The target is an NTR domain-containing protein from Mytilus.

Target sequence: MFILFREEAFCRAAFVIRGIVKNSRTLASSWVEFDVEVKDNFKNKVNNMIKVRSPKNSCGVRLTTGSEYLITGEVRSDSLYGRFYYTRLCVWVQILWQNISKDTQTALKTGTFTTC

Starting minibinder sequence: NKQKEINKAYRDDLKEASAFFKKKENEFKKYGGSFTKDELNMLLSMMKMMLKVIKEVYEEVKKKSDDPKLIKKEKSLIKAIEEFIKQIEEALKQ

Folding the sequences together gives this model.
Amino acid sequence: MFILFREEAFCRAAFVIRGIVKNSRTLASSWVEFDVEVKDNFKNKVNNMIKVRSPKNSCGVRLTTGSEYLITGEVRSDSLYGRFYYTRLCVWVQILWQNISKDTQTALKTGTFTTC
Amino acid sequence: NKQKEINKAYRDDLKEASAFFKKKENEFKKYGGSFTKDELNMLLSMMKMMLKVIKEVYEEVKKKSDDPKLIKKEKSLIKAIEEFIKQIEEALKQ
Repeated sequence: MFILFREEAFCRAAFVIRGIVKNSRTLASSWVEFDVEVKDNFKNKVNNMIKVRSPKNSCGVRLTTGSEYLITGEVRSDSLYGRFYYTRLCVWVQILWQNISKDTQTALKTGTFTTC
Repeated sequence: NKQKEINKAYRDDLKEASAFFKKKENEFKKYGGSFTKDELNMLLSMMKMMLKVIKEVYEEVKKKSDDPKLIKKEKSLIKAIEEFIKQIEEALKQ
């Protein structure tokens, strides 16, 4: 499990962040979009405030406003929407920060997962 | 045909979701005896998120799809996730 999270949550991701969900909205019936305040950036620098999209399908996510998550994901491009940050359950990680042990939090902060 | 496209989209999404679920279930069967409480809690959080979303999609599929096999498969996935959650919760009591 731990090594699986390393590969799925870190090594393959375009971004790995600790973030607080500030708001959410349905976008064009196909997406849910979250406004995320970035508290920690564990891979590839992103802005302190980003928008993250998730599909409204079986591999989507529903993040709670006010809650803090470890979020991993990718950058996608769409002819209609341009470039955007993207996450989905079936590929990426979205776990409440409080459900992550201190040891794993420390490993993320100290860069222990940077070896891929 | 719009209905065929709708059914295909739901079917493709269900295939991916089912494959992901099976992968996690197999990992639990293979390695679950050595999962830490942190790993069990991460898996539990993931499955509860999946269940929430799949239940929402199931209600949407019942309204928009005319494919009874798809509707049945969505419901079966919900039941499988619910059962797996119980297994993870039981492991957390150990």

Every structure and outcome described here is a computed prediction, not an experimental measurement.

## Mutant 1

Q: Do the binder substitutions E56→Q and E74→N leave the affinity of the starting design intact?

A: No, predicted affinity drops sharply. E56, on the binder's helix 2, forms a salt bridge with target R62. Q56 still lies against that arginine and hydrogen bonds to it, but has no charge to pair with it. On helix 3, E74 only grazes target S58 and N74 makes no lasting contact, so the lost salt bridge is the likelier cause. The starting design remains the current lead.

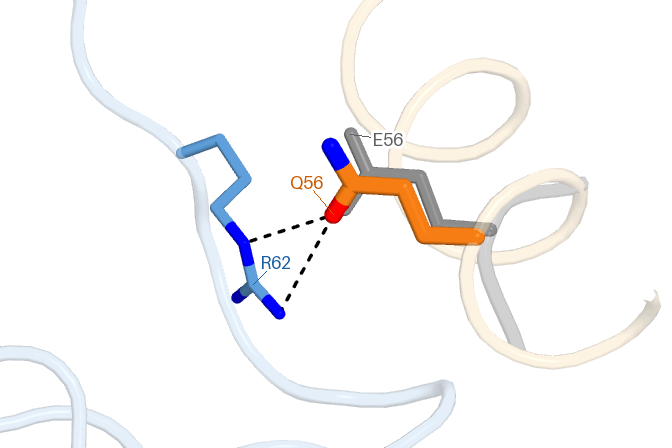
E56→Q beside target R62, with the old side chain in gray, the new one in orange and the target's residues in blue. The close-ups each come from a single predicted structure, whose polar contacts are dashed; the text goes by what most predictions agree on, which may be fewer bonds.

## Mutant 2

Q: How does the mutant with E27→L, F35→L and S45→E stack up against the current lead on binding?

A: Ahead of it, by prediction. On helix 1, L27 settles against target L4, a nonpolar side chain that E27 hardly reached. On helix 2, E45 extends beyond the serine to rest on target I95 and L96 and hydrogen bond to N99 and the L96 backbone. In the loop, L35 gives up the contact F35 had with target M1. Binder D13 also gains hydrogen bonds to target S58. No substitution can be credited alone, and all three carry forward in the new lead.

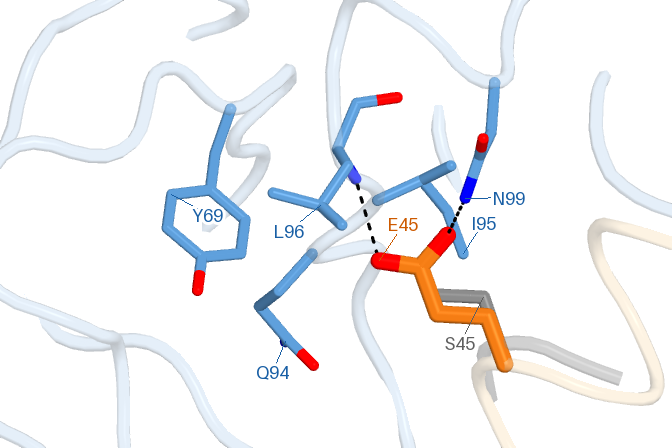
S45→E with target Y69, Q94, I95, L96 and N99.

## Mutant 3

Q: Is the mutant with E16→Y, D38→L and M49→I predicted to bind the target more strongly?

A: No, it appears to bind far more weakly. In the current lead, E16 on helix 1 forms a salt bridge with target R88, while on helix 2, D38 touches target S101 and M49 lies across V61 and R62. The mutant cannot be placed reliably on the target, so its contacts are unknown. Losing the charge at 16 or the flexible methionine at 49 could be responsible.

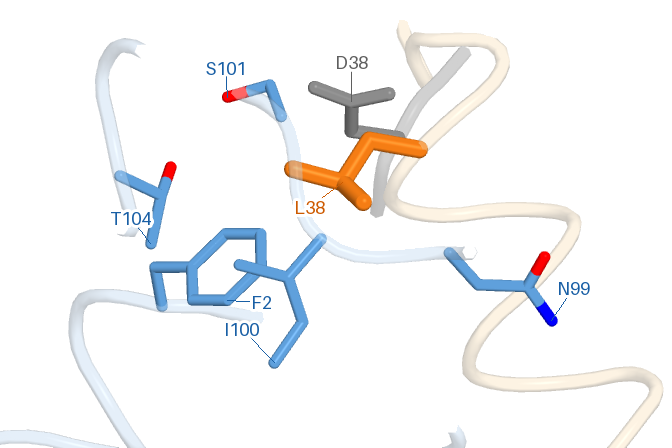
D38→L with target F2, N99, I100, S101 and T104.

## Mutant 4

Q: After E16→A and A17→M, does the binder hold the target more or less avidly?

A: Much less avidly, the prediction suggests. A16 cannot pair with target R88 and only brushes C59 and C90. Next to it, the larger M17 reaches target S58, but binder D13 loses its hydrogen bond to that residue's backbone, and E45 lets go of target L96. The added bulk apparently does not make up for the lost polar contacts.

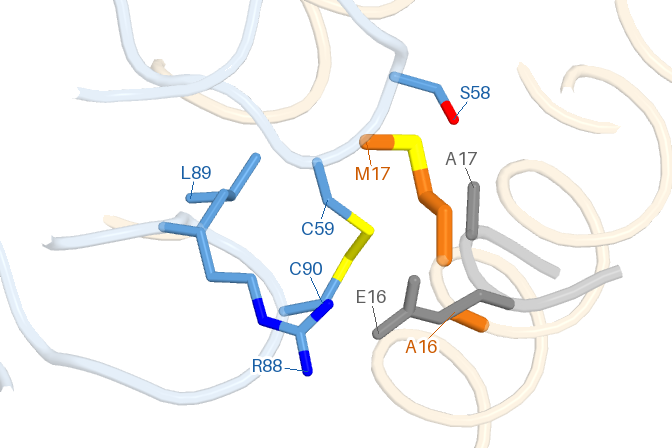
A17→M and E16→A with target S58, C59, R88, L89 and C90.

## Mutant 5

Q: Would the mutant with M49→E and M50→V bind less well than the current lead?

A: Yes, it is expected to bind far less well. M49 covers target V61 and R62, whereas E49 hydrogen bonds to the R62 backbone and leans on L89. V50 keeps the contact M50 had with target L89, but binder K52 comes away from R62. Putting a carboxylate among nonpolar side chains plausibly costs more than the hydrogen bond returns, though the smaller valine may contribute.

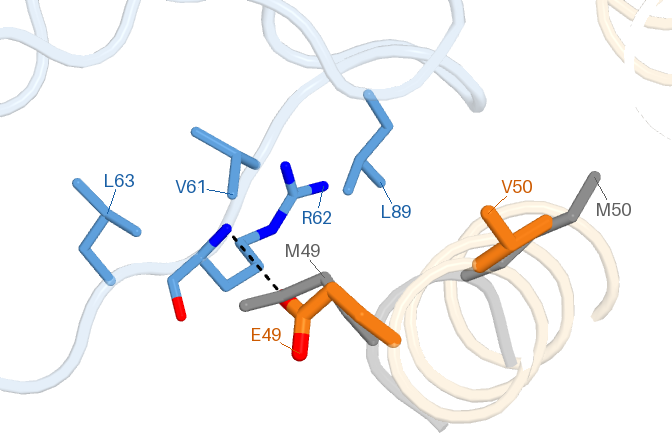
M49→E and M50→V with target V61, R62, L63 and L89.

## Mutant 6

Q: Do L27→A and V57→A leave the binder's affinity intact?

A: No, computed affinity drops. A27 is too short to keep the leucine's contact with target L4. On helix 2, V57 touches target N57 and S58, while A57 retains only S58. Both substitutions remove nonpolar surface from the interface, and either could account for the decline.

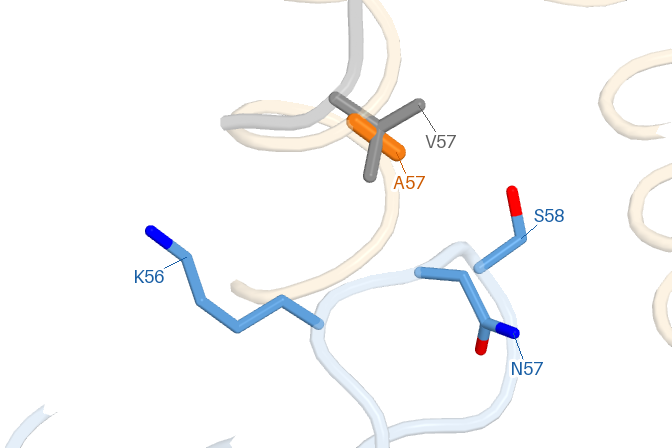
V57→A with target K56, N57 and S58.

## Mutant 7

Q: How does the mutant with E16→A, E39→P and E56→K compare with the current lead on binding?

A: It is predicted to fall far behind. No dependable bound structure emerges, so only the old contacts offer clues. E16 and E56 pair with target R88 and R62, respectively, and E39 hydrogen bonds to the backbone of target M1. Alanine removes a charge, lysine could repel R62, and proline may disturb the early part of helix 2.

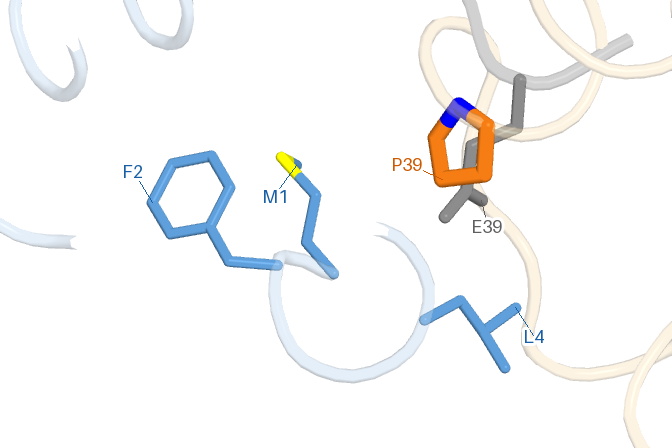
E39→P with target M1, F2 and L4.

## Mutant 8

Q: Is the mutant with D38→S and V53→A predicted to bind more strongly?

A: Yes, it appears to bind more strongly. D38 rests against target S101, whereas S38 hydrogen bonds to the backbone of target N99. Farther along helix 2, V53 touches target S58, G60, V61 and R62, and A53 keeps only S58. Meanwhile helix 1 gains contacts: E16 with target C90, K24 with the L4 backbone and L27 with I3. The smaller side chains may let the binder seat better, although their effects cannot be separated. Both carry forward in the new lead.

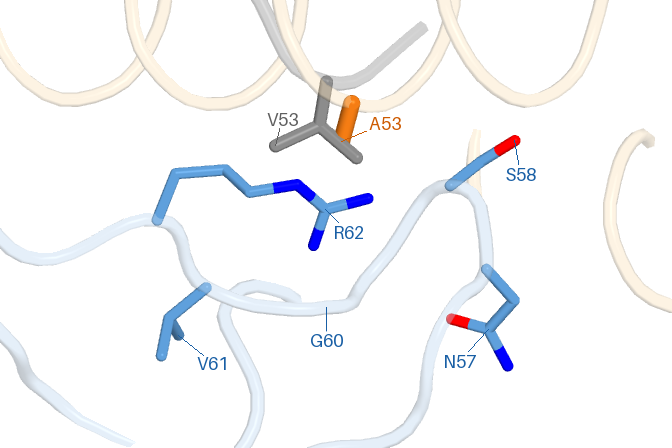
V53→A with target N57, S58, G60, V61 and R62.

## Mutant 9

Q: After S38→G and V57→M, does the binder bind more or less avidly?

A: Far less avidly, as modelled. G38 loses the serine's hydrogen bond to the target N99 backbone, and glycine may also loosen the helix. M57 reaches target S58 as well as N57, yet binder K24, L27 and Y31 lose their hold on target I3 and L4. A local gain in contact thus comes with losses at the target's N-terminus, which may explain the result.

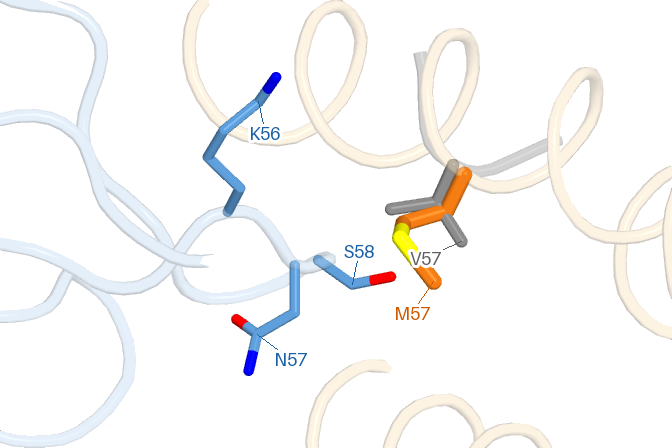
V57→M with target K56, N57 and S58.

## Mutant 10

Q: Would the mutant with A17→L, S38→A and M50→F bind less well than the current lead?

A: Yes, much less well, according to the prediction. L17 presses on target C59 and C90, which A17 only skimmed. A38 trades the hydrogen bond to target N99 for contact with F2, and F50 stays on target L89. The whole binder shifts, taking F20 off target L89 and K24 off the L4 backbone. Extra bulk at 17 or 50 may be what displaces it.

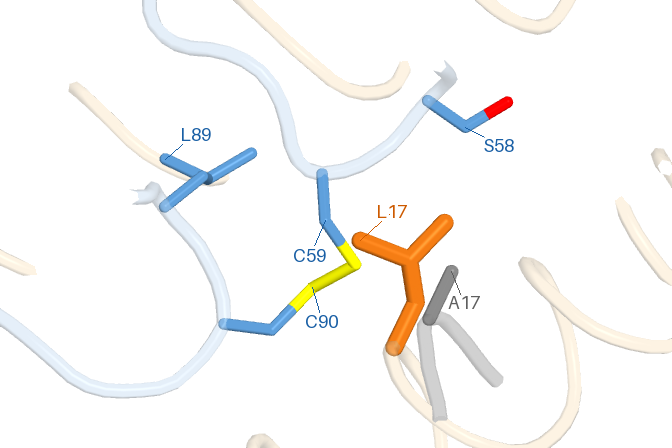
A17→L with target S58, C59, L89 and C90.

## Mutant 11

Q: Does the binder's affinity survive M46→F and E56→D intact?

A: No, predicted affinity falls. On helix 2, M46 fits among target L4, F5 and L89, while F46 keeps only F5 and L89. D56 preserves the salt bridge to target R62 but no longer lies along its side chain. A rigid ring may follow the nonpolar patch less closely than methionine, and the shorter acid may add to the loss.

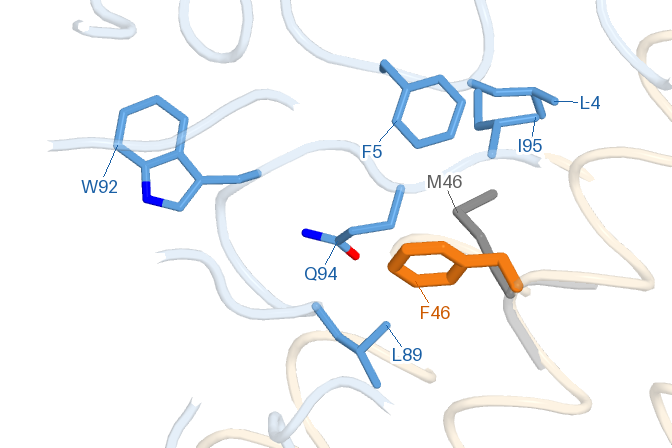
M46→F with target L4, F5, L89, W92, Q94 and I95.

## Mutant 12

Q: How does the mutant with E16→K, F20→M and M49→I stack up against the current lead?

A: Far behind it in predicted binding. Its position on the target is too uncertain to assign contacts. Lysine puts a positive charge where E16 paired with target R88, a likely source of repulsion. The mutant also gives up the F20 ring, which sits on target L89 and C90, and puts a branched side chain where M49 covered target V61 and R62.

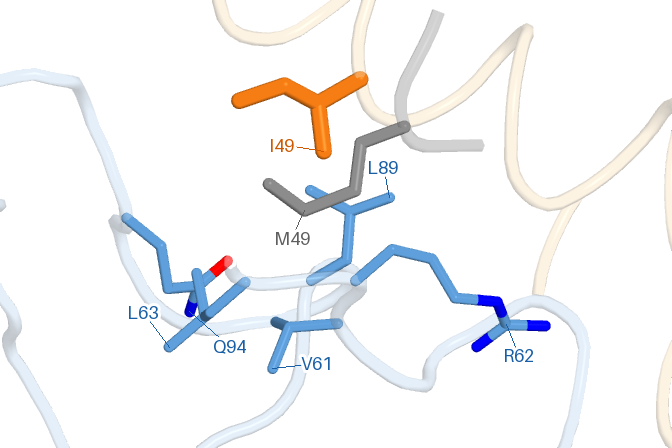
M49→I with target V61, R62, L63, L89 and Q94.

## Mutant 13

Q: Is the mutant with F20→V, K24→S and E45→A predicted to bind more strongly?

A: No, it appears to bind much more weakly. V20 keeps target C90 but loses L89, S24 lacks the lysine's hydrogen bond to the target L4 backbone, and A45 no longer reaches target I95, L96 or N99. Binder Y31, M42 and M46 also lose contacts with the target's N-terminal segment. All three side chains shrink at once, so this mutant alone cannot show which matters most.

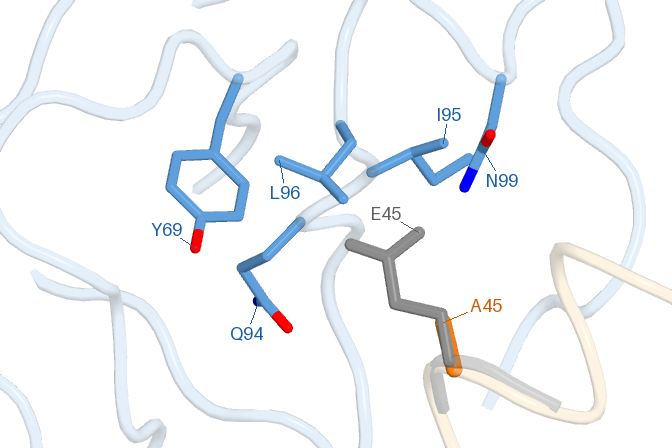
E45→A with target Y69, Q94, I95, L96 and N99.

## Mutant 14

Q: After E39→Q, M42→L and L43→E, is the target bound more or less avidly?

A: Less avidly, by prediction. Position 39 has little contact to lose. M42, on helix 2, spans target M1, L4, I95, N99 and I100, whereas L42 reaches just F2, I95 and N99. E43 loses the leucine's contact with target L4. Thinner nonpolar cover around L4, with a charge introduced nearby, is a reasonable explanation.

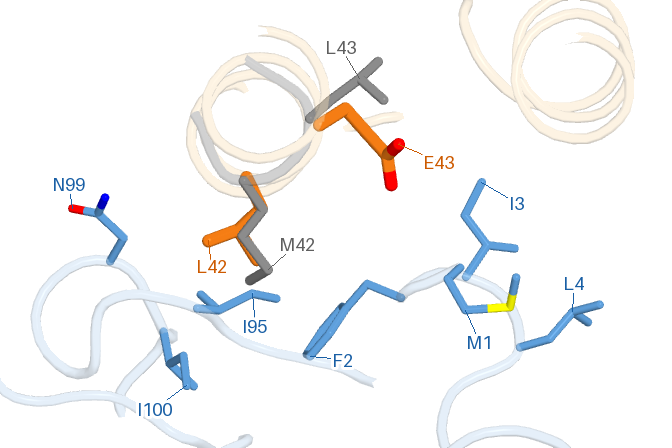
M42→L and L43→E with target M1, F2, I3, L4, I95, N99 and I100.

## Mutant 15

Q: Would the mutant with Y31→Q and E45→S bind less well than the current lead?

A: No, it is expected to bind about as well. Q31 only grazes target I3, where Y31 rested, and S45 gives up the glutamate's close contact with target I95 and L96 and its hydrogen bonds to L96 and N99. The contacts do not explain why this costs so little. The result suggests that neither Y31 nor E45 is essential, and points toward positions 20 and 24 in mutant 13. The current lead is kept.

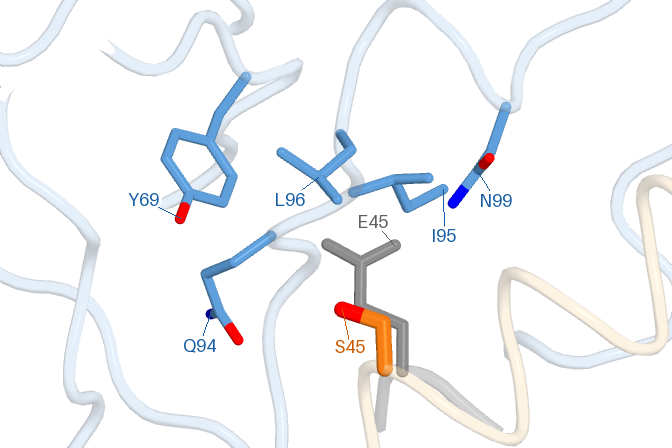
E45→S with target Y69, Q94, I95, L96 and N99.

## Mutant 16

Q: Do D13→Y and E39→R leave the binder's affinity intact?

A: No, computed affinity drops steeply. In the current lead, D13 on helix 1 nestles against target N57 and S58, hydrogen bonding to the serine's side chain and backbone, while E39 only skims target I3 and L4. The mutant yields no trustworthy complex. A bulky tyrosine probably cannot reproduce the aspartate's close polar fit, though the charge reversal at 39 may also matter.

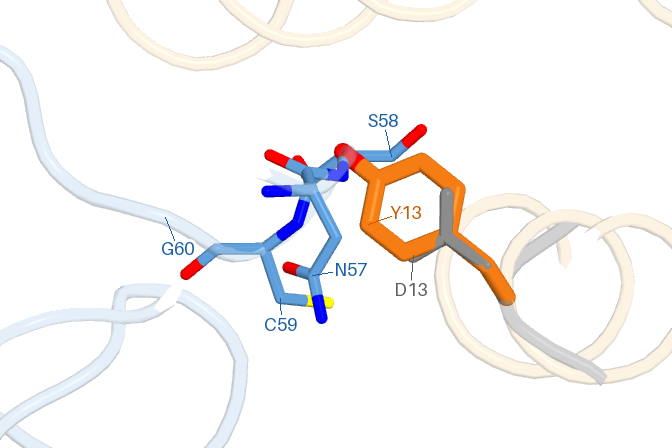
D13→Y, laid onto the earlier design's pose, with target N57, S58, C59 and G60.

## Mutant 17

Q: Where does the mutant with D13→K, E39→K and L43→F stand against the current lead on binding?

A: Far behind it, as modelled. K13 still touches target N57, but loses the hydrogen bonds to S58 and brings a positive charge near target R88. Neither K39 nor F43 makes a lasting contact, so the hold of L43 on target L4 is gone. Repulsion and a looser fit at the target's N-terminus could both contribute.

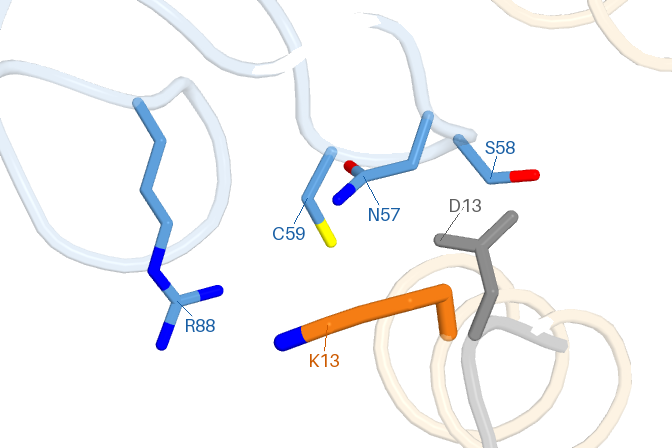
D13→K with target N57, S58, C59 and R88.

## Mutant 18

Q: Is the mutant with F20→K and M49→K predicted to bind more strongly?

A: No, it appears to bind far more weakly. K20 retains target C90 but loses L89. K49 leaves target V61 and R62 to lie against L89 and hydrogen bond to the Q94 backbone. Both substitutions put a charge where a nonpolar side chain covered the target, and stripping water from those charges probably outweighs the new hydrogen bond.

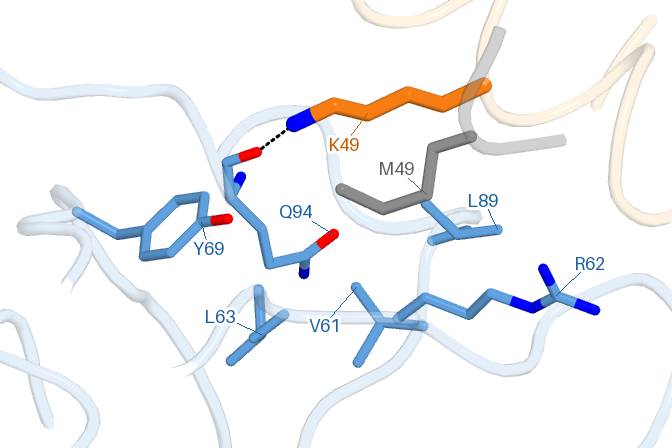
M49→K with target V61, R62, L63, Y69, L89 and Q94.

## Mutant 19

Q: After D13→N, K52→P and I54→M, does the binder bind more or less avidly?

A: Less avidly, the prediction indicates. N13 stays against target N57 and S58 but lacks the aspartate's hydrogen bonds. P52 loses the lysine's contact with target R62, while M54 touches target S58 as I54 does. The missing hydrogen bonds and a proline within helix 2 are both plausible causes, and the current lead stands.

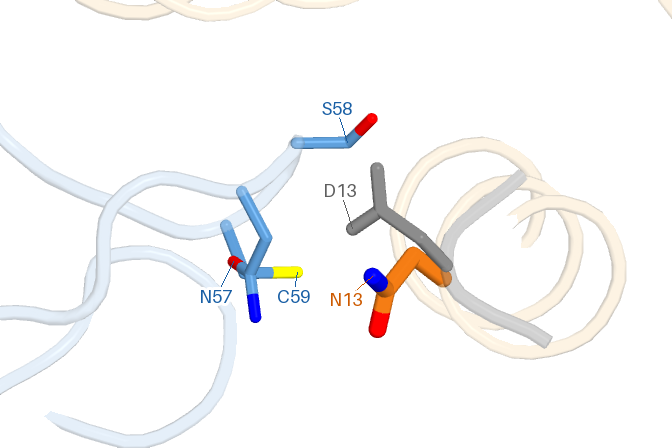
D13→N with target N57, S58 and C59.

## What the target wants

The best design is mutant 8, which carries E27→L, F35→L, D38→S, S45→E and V53→A. It is predicted to bind far better than the starting design, and its interface is modelled with confidence.

Final sequence: NKQKEINKAYRDDLKEASAFFKKKENLFKKYGGSLTKSELNMLLEMMKMMLKAIKEVYEEVKKKSDDPKLIKKEKSLIKAIEEFIKQIEEALKQ

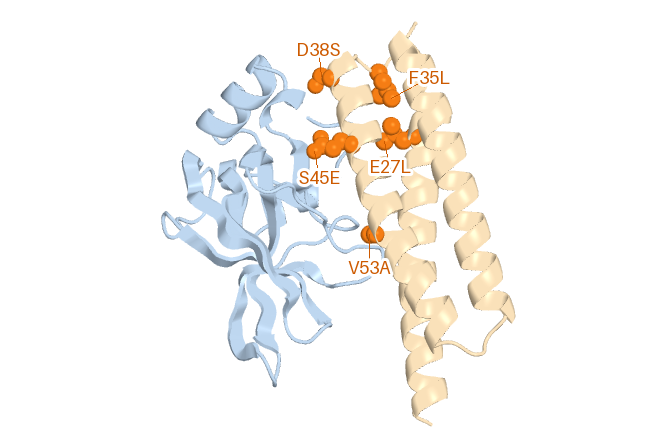
The whole final complex, with the target in pale blue, the binder in pale orange and the side chains that differ from the start as orange spheres.

Because every mutant combines substitutions, preferences at single positions are inferences. The predictions favor a nonpolar core on binder helices 1 and 2: aromatic F20 on target L89 and C90, flexible M42 and M46 around target L4, F5 and I95, M49 across target V61 and R62, and M50 on L89. Leucines at binder positions 27 and 43 extend this cover to target I3 and L4.

Around that core they favor acidic side chains, with D13 hydrogen bonding to target S58, E16 pairing with target R88 and E56 with target R62. Small residues suit other positions, namely alanine at 17 and 53 and a hydrogen-bonding serine at 38. Binder Y31 and E45 look replaceable despite their contacts.

The predictions argue against removing or reversing the charges at binder positions 13, 16 and 56, adding charge at 20, 43 or 49, and adding bulk at 17. They also disfavor swapping core methionines for rings or branched side chains, and putting proline or glycine into helix 2.